Client: Which surface of the target does the binder cover?

Consultant: The target is a heat shock protein DnaJ domain protein from Desulfohalobiaceae. The binder, a 63-residue minibinder, lays two helices across a mostly helical face bearing tyrosines, histidines and arginines. Structures and binding changes alike are computed, not measured.

Client: Here is the target: MLADTTYIQLAAEVLGVEPTASPRQIQYGYYRMMHHHHPDKHRGDARATRFAALINEAKNVLLGEEAHPSLLKDRELIAALLQRPVAAEDVLSYEAWLRSRFYDMEQCSIWPC

And the starting binder: SNSSSAENAILIAFLANAISGLEDWIEDLEEAGDGDEETDAILEDAKEWLAEFQEWYDELVAS

Predicted structure:
């Protein structure tokens, strides 16, 4: 069971890979991020354990091994890891956002029209 | 060191899992490898990272 598209896109940002990355690319990104976030490179950051857990969760989401992420819901943790802001609405395309406002395209709902 | 032993144990577990997975991945790349330059470059990075993770692991266990 695959995670929601939003979390697939956030996981890809965490690992620095494309959302469509191959398993080899996902594994390379995972080990690169684990190396980059070695405690010697982030000394004094009390969140080092949570960063490692976040990087691991992102890998599992992209490999289809985690459908219900919890750490990828913590945008402040992701922003701290990447040292830049990340907002969930920023990962939706403009057209997908418009469709979510006006239609439930999968259920052919008339609410709200 | 004087860091929390619970946090060190969690990080040691993550590192041990990463090291084991990286060792398995290196074996898979070597078995599947056809000598192409891209796979060789990945292997070079992976082996360097494995050595660094092992040093990190040893430091945490010793602290």
């Amino acid at each position: 069971m695959l995670a929601d598209t939003t979390y697939i896109q956030l996981a890809a940002e965490v690992l620095g890979v494309e959302p469509t990355a191959s398993p080899r690319q996902i594994q390379y990104g995972y080990y690169r991020m684990m190396h980059h976030h070695h405690p010697d490179k982030h000394r004094g950051d009390a969140r080092a354990t949570r960063f490692a857990a976040l990087i691991n969760e992102a890998k599992n989401v992209l490999l289809g091994e985690e459908a219900h992420p919890s750490l990828l819901k913590d945008r402040e943790l992701i922003a701290a890891l990447l040292q830049r802001p990340v907002a969930a609405e920023d990962v939706l395309s403009y057209e997908a956002w418009l469709r979510s406002r006006f239609y439930d395209m999968e259920q052919c709902s008339i609410w709200p029209c | 060191s004087n860091s929390s032993s619970a946090e060190n144990a969690i990080l040691i577990a993550f590192l041990a899992n990463a090291i084991s997975g990286l060792e398995d991945w290196i074996e898979d790349l070597e078995e599947a490898g056809d000598g192409d330059e891209e796979t060789d470059a990945i292997l070079e990075d992976a082996k360097e990272w494995l050595a660094e993770f092992q040093e990190w692991y040893d430091e945490l266990v010793a602290s």

Are binder edits G to L at position 21, W to L at position 25 and I to F at position 42 expected to enhance or reduce affinity?

Consultant: Expected to reduce it sharply. Originally, G21's backbone hydrogen-bonds to target Y31, W25 lies against target Q27, Y28 and Y31, and I42 meets target R24 and Y28. The variant has no reliable placement, so blame is hard to assign.

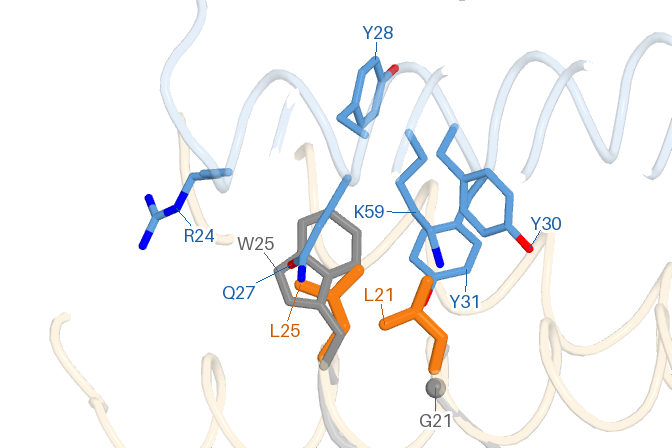
Edits at 21 and 25 overlaid on the earlier pose near target Q27, Y28 and Y31, with old side chains gray, new ones orange and target residues blue. Only one of the repeated predictions is pictured each time, with dashes for its possible hydrogen bonds; some don't hold up in repeat predictions, and the text doesn't count them.

Client: Sort I to V at position 10 with F to N at position 14: stronger binder, weaker binder or no change?

Consultant: Weaker, by prediction. V10 still reaches target T49, but where F14 covered target A52, A53 and N56, N14 only grazes the alanines. A small polar group probably suits their methyl groups poorly.

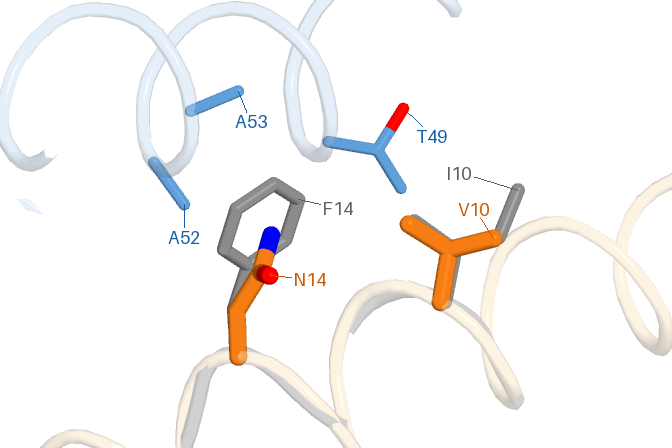
Edits at 10 and 14 beside target T49, A52 and A53.

Client: How do W to F at position 25, A to D at position 32 and I to M at position 42 look for binding?

Consultant: Promising: predicted binding improves, and this becomes the working design. F25 gives up tryptophan's hydrogen bond to target Q27 but adds contact with target R24. That arginine also gains a salt bridge from D32 and packing from binder L29, while M42 keeps isoleucine's partners. Gathering around the arginine may help, though no edit is isolated.

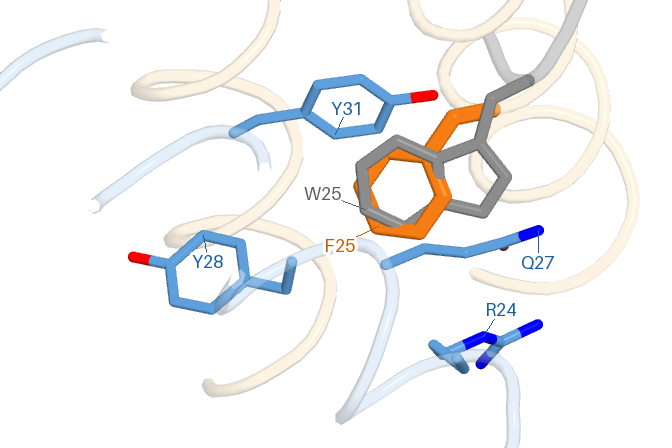
W to F at position 25 among target R24, Q27, Y28 and Y31.

Client: What affinity change is expected from G to I at position 21, L to K at position 29 and W to E at position 49?

Consultant: A large decrease, with no dependable pose. The edits remove W49's broad contact with target Y28, Y31, R32 and H35, put a positive charge near target R24, and add bulk by target Y31. Any could hurt.

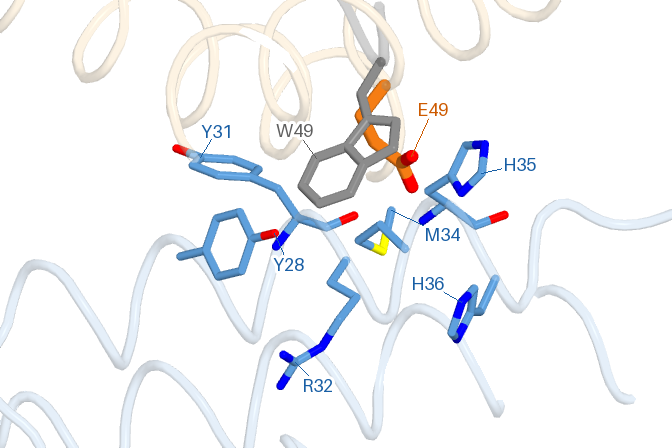
W to E at position 49 overlaid on the earlier pose near target Y28, Y31, R32 and H35.

Client: Should G to M at position 21, F to K at position 25 and L to F at position 29 enhance or reduce affinity?

Consultant: Expected to reduce it greatly. The binding position becomes uncertain. Lysine replaces a ring nestled against the target's tyrosines, and methionine may crowd the backbone's approach to target Y31.

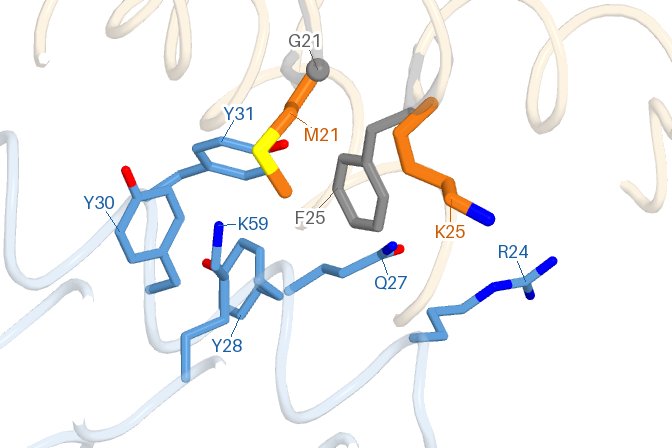
Edits at 21 and 25 overlaid on the earlier pose near target Q27, Y28 and Y31.

Client: Where does E to D at position 7 fall: stronger, weaker or unchanged?

Consultant: Essentially unchanged in the prediction, so E7 stays. It only brushes target A46 and T49, and aspartate brushes T49, so shortening this acid seems to matter little.

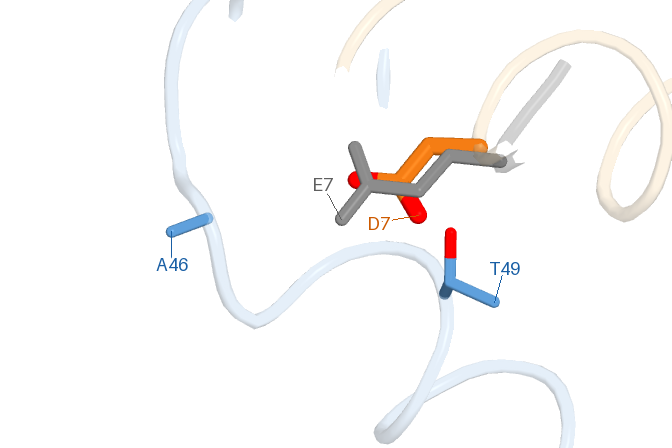
E to D at position 7 near target A46 and T49.

Client: How do E to M at position 7 and L to V at position 29 look?

Consultant: Poor; modelled binding deteriorates badly. M7 skims target R43, and V29 still meets target R24. Elsewhere, binder I10 leaves target T49, and binder F14 trades target A53 and N56 for M34. That rearrangement may explain more than the edited residues' own contacts do.

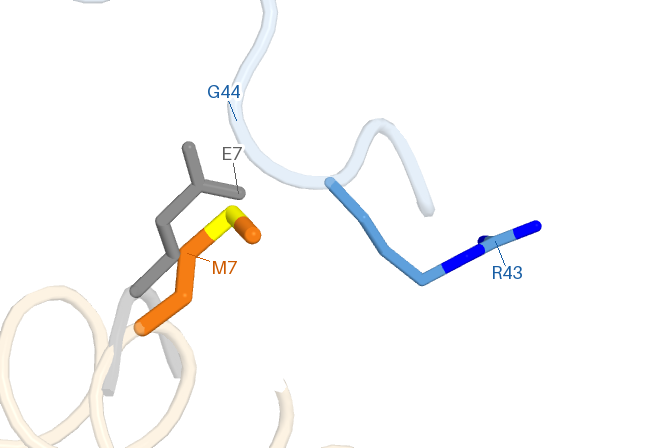
E to M at position 7 near target R43 and G44.

Client: What is the expected change for F to L at position 25 alone?

Consultant: A decrease. Leucine keeps target Q27 and Y28 but misses R24 and Y31, and binder I10 loses target T49. A new salt bridge from binder D28 to target R24 does not compensate. The broad ring apparently spans this patch better.

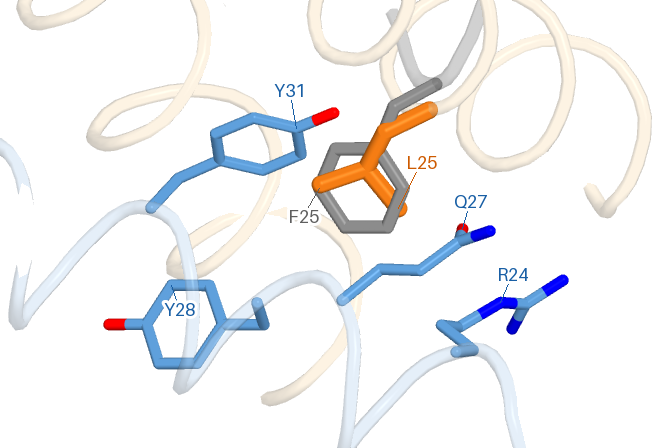
F to L at position 25 among target R24, Q27, Y28 and Y31.

Client: Are L to K at position 22, D to E at position 32 and F to I at position 53 enhancing or reducing?

Consultant: Expected to be strongly reducing, leaving no credible pose. L22 had rested on target Y31, D32 paired with target R24, and F53 covered target M34 and H35. Glutamate preserves the charge, so the other two edits are likelier suspects.

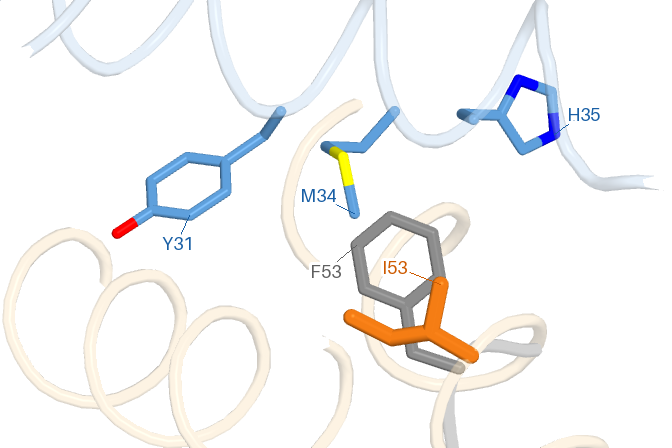
F to I at position 53 overlaid on the earlier pose near target Y31, M34 and H35.

Client: Sort L to V at position 11, L to R at position 22 and F to L at position 25.

Consultant: A far weaker predicted binder, without a settled placement. Leucine at 25 already costs something alone. Shrinking L11 beside target T49, or putting a charge against target Y31, plausibly adds to that.

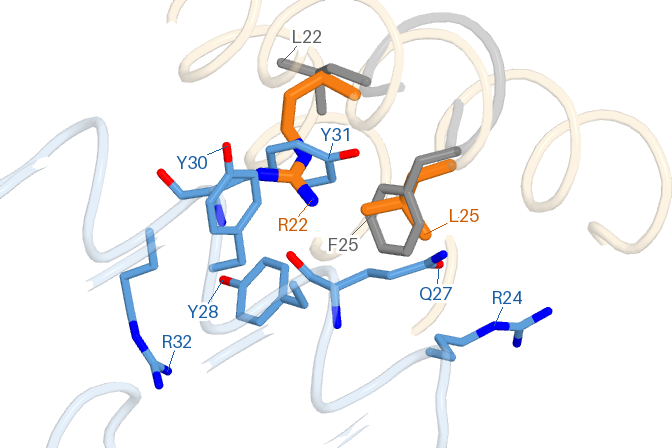
Edits at 22 and 25 overlaid on the earlier pose near target Y28 and Y31.

Client: How do D to E at position 45 and F to Y at position 53 look?

Consultant: Poor; computed binding falls steeply. E45 retains the hydrogen bond to target Y28. Y53 bonds to the backbone of target H35 and touches H38, but no longer packs against M34 and H35. Binder I10 and F14 also lose contacts. An added hydrogen bond need not repay lost packing.

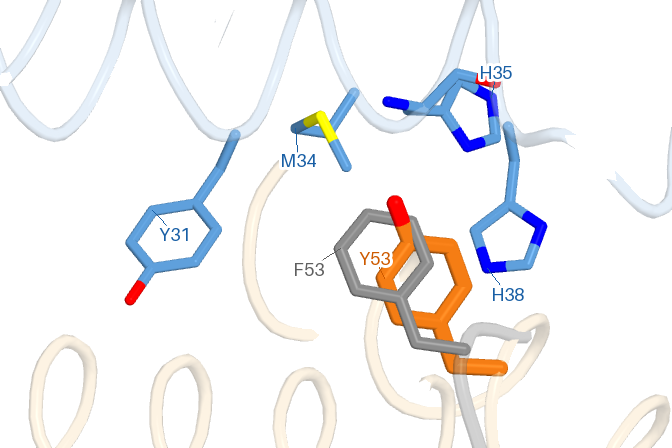
F to Y at position 53 near target M34, H35 and H38.

Client: What change is expected for W to T at position 49?

Consultant: A large decrease, and the binder's placement becomes unreliable. This single edit shows how much the prediction depends on W49. Threonine is presumably too small to bridge target Y28, Y31, R32 and H35.

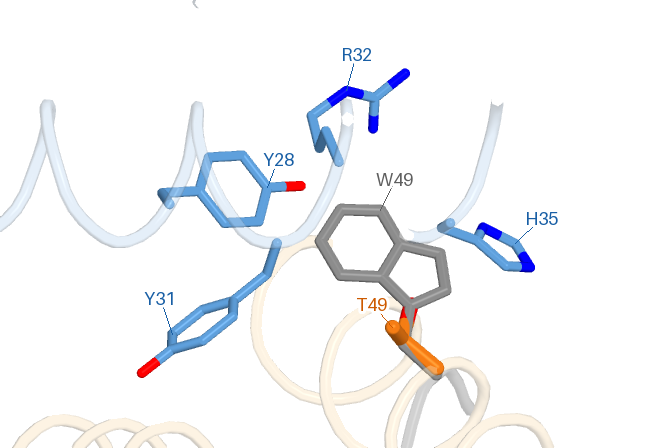
W to T at position 49 beside target Y28, Y31, R32 and H35.

Client: Would M to F at position 42 with W to E at position 49 enhance or reduce affinity?

Consultant: Expected to reduce it heavily, again without a trustworthy pose. Glutamate might pair with target R32 but cannot replace tryptophan's flat surface. That loss could suffice, so phenylalanine's fit against target R24 and Y28 remains unknown.

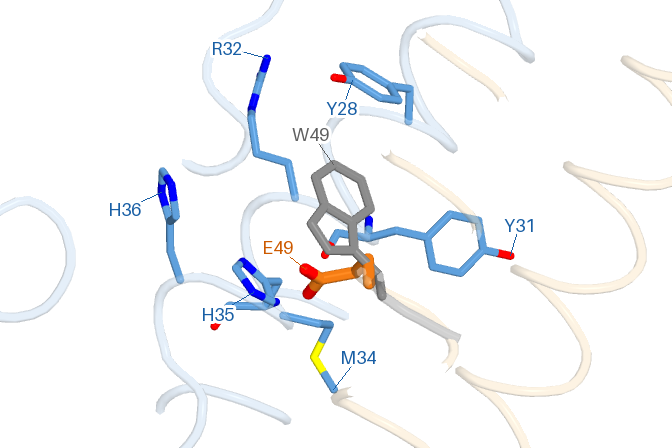
W to E at position 49 overlaid on the earlier pose near target Y31, R32 and H35.

Client: Which bin takes E to R at position 52 with F to Q at position 53?

Consultant: Weaker binder, as modelled. R52 leans on target H35 without glutamate's hydrogen bond, and Q53 abandons target M34 and H35, just grazing H38. Binder I10 and F14 shed contacts too. Both edits probably loosen the hold on H35.

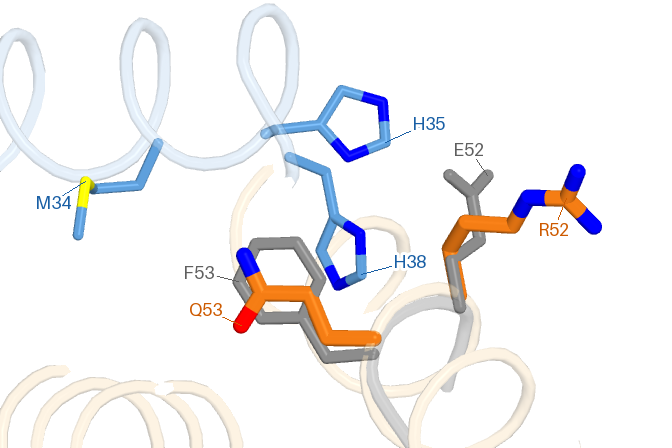
Edits at 52 and 53 near target M34, H35 and H38.

Client: How do E to D at position 52 and S to Q at position 63 look?

Consultant: Promising: predicted binding improves, and both join the working design. The shorter D52 keeps the hydrogen bond to target H35 and now packs against it too. Position 63 makes no lasting target contact either way, so D52 is the likelier contributor, though it is not tried alone.

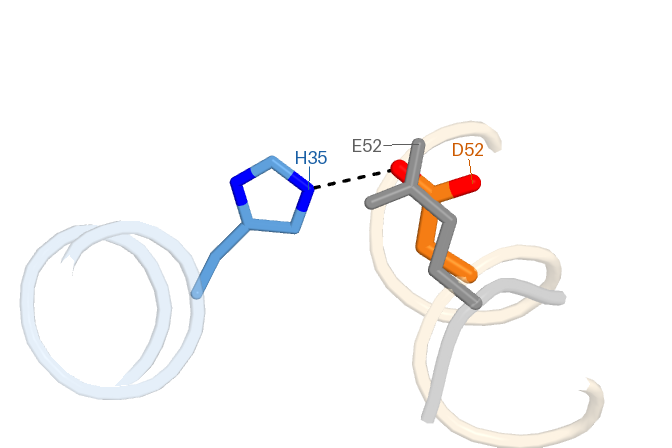
E to D at position 52 beside target H35.

Client: What is expected from F to I at position 25, W to F at position 49 and D to S at position 52?

Consultant: A large decrease in affinity. I25 loses target R24 and Y28, and F49 loses target Y31, although S52 hydrogen-bonds to target H35 and K41. The binder shifts, breaking the bond from its G21 to target Y31. The smaller side chains seem unable to hold the original arrangement.

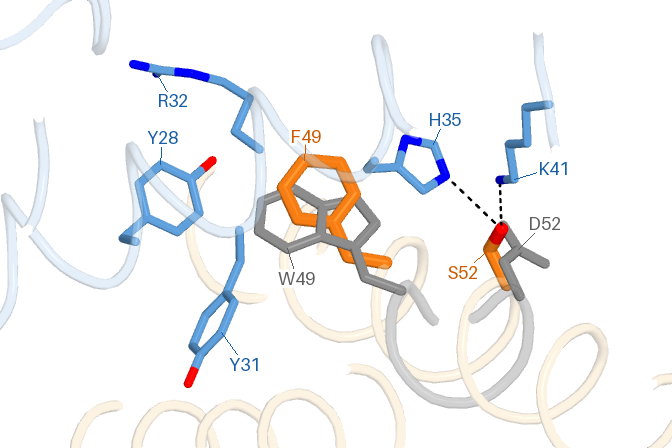
Edits at 49 and 52 near target Y31, H35 and K41.

Client: Are D to Y at position 28, E to D at position 38 and F to D at position 53 enhancing or reducing?

Consultant: Expected to be greatly reducing. Y28 on the binder gains packing with target R24, while D38 loses a faint touch on target Q25. D53 leaves target M34 and scarcely reaches H35, and the binder moves. An acid is probably a poor substitute for that ring.

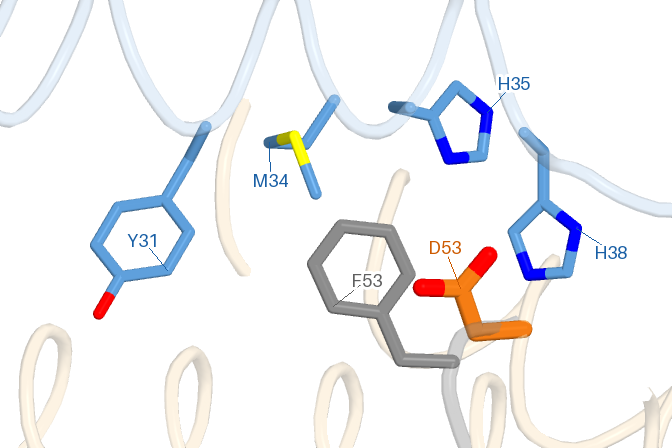
F to D at position 53 near target M34, H35 and H38.

Client: Sort F to L at position 25, D to E at position 45 and F to Y at position 53.

Consultant: A much weaker binder, by prediction, as these edits also suggest on the previous working design. L25 loses target R24 and Y28, while E45 holds target Y28. This time Y53 keeps its packing on target M34 and H35, so lost packing there cannot be the whole explanation.

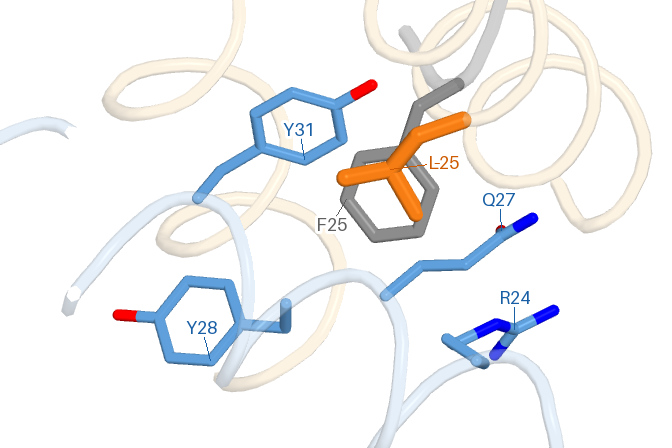
F to L at position 25 near target R24, Q27, Y28 and Y31.

Client: How does F to L at position 14 look?

Consultant: Promising: computed binding improves, so the edit is kept. L14 covers the same target A52, A53 and N56, while binder E7 gains a backbone hydrogen bond with target T49 and binder A18 reaches target Y30. A compact nonpolar side chain may let the first helix settle closer.

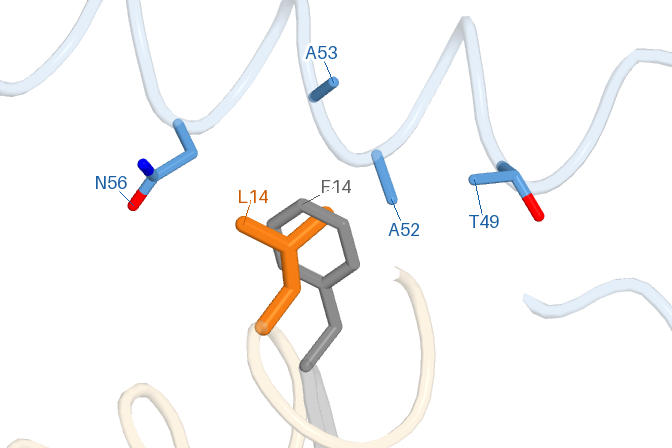
F to L at position 14 beside target T49, A52, A53 and N56.

Client: Which design is best overall?

Consultant: That one, predicted to bind far better than the start, with a confidently modelled interface. It carries L14, F25, D32, M42, D52 and Q63: SNSSSAENAILIALLANAISGLEDFIEDLEEDGDGDEETDAMLEDAKEWLADFQEWYDELVAQ

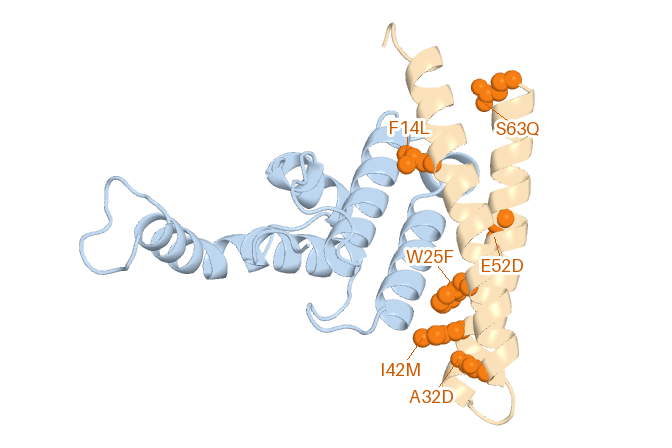
The final complex, with the target pale blue, the binder pale orange and side chains that differ from the start as orange spheres.

Client: What does this target want from a binder?

Consultant: The predictions favor aromatic rings at the center: binder W49 and F25 across target Y28 and Y31, and binder F53 on target M34 and H35. They favor a compact nonpolar residue at binder position 14, against target A52 and A53. The best design also offers acids to target R24, Y28 and H35, from binder positions 32, 45 and 52, though their separate contributions are unresolved.

Avoid shrinking the side chain at 49 or using leucine at 25. Evidence from combined edits also argues against bulk at binder G21, positive charge at binder L22, and polar replacements at 14 or 53.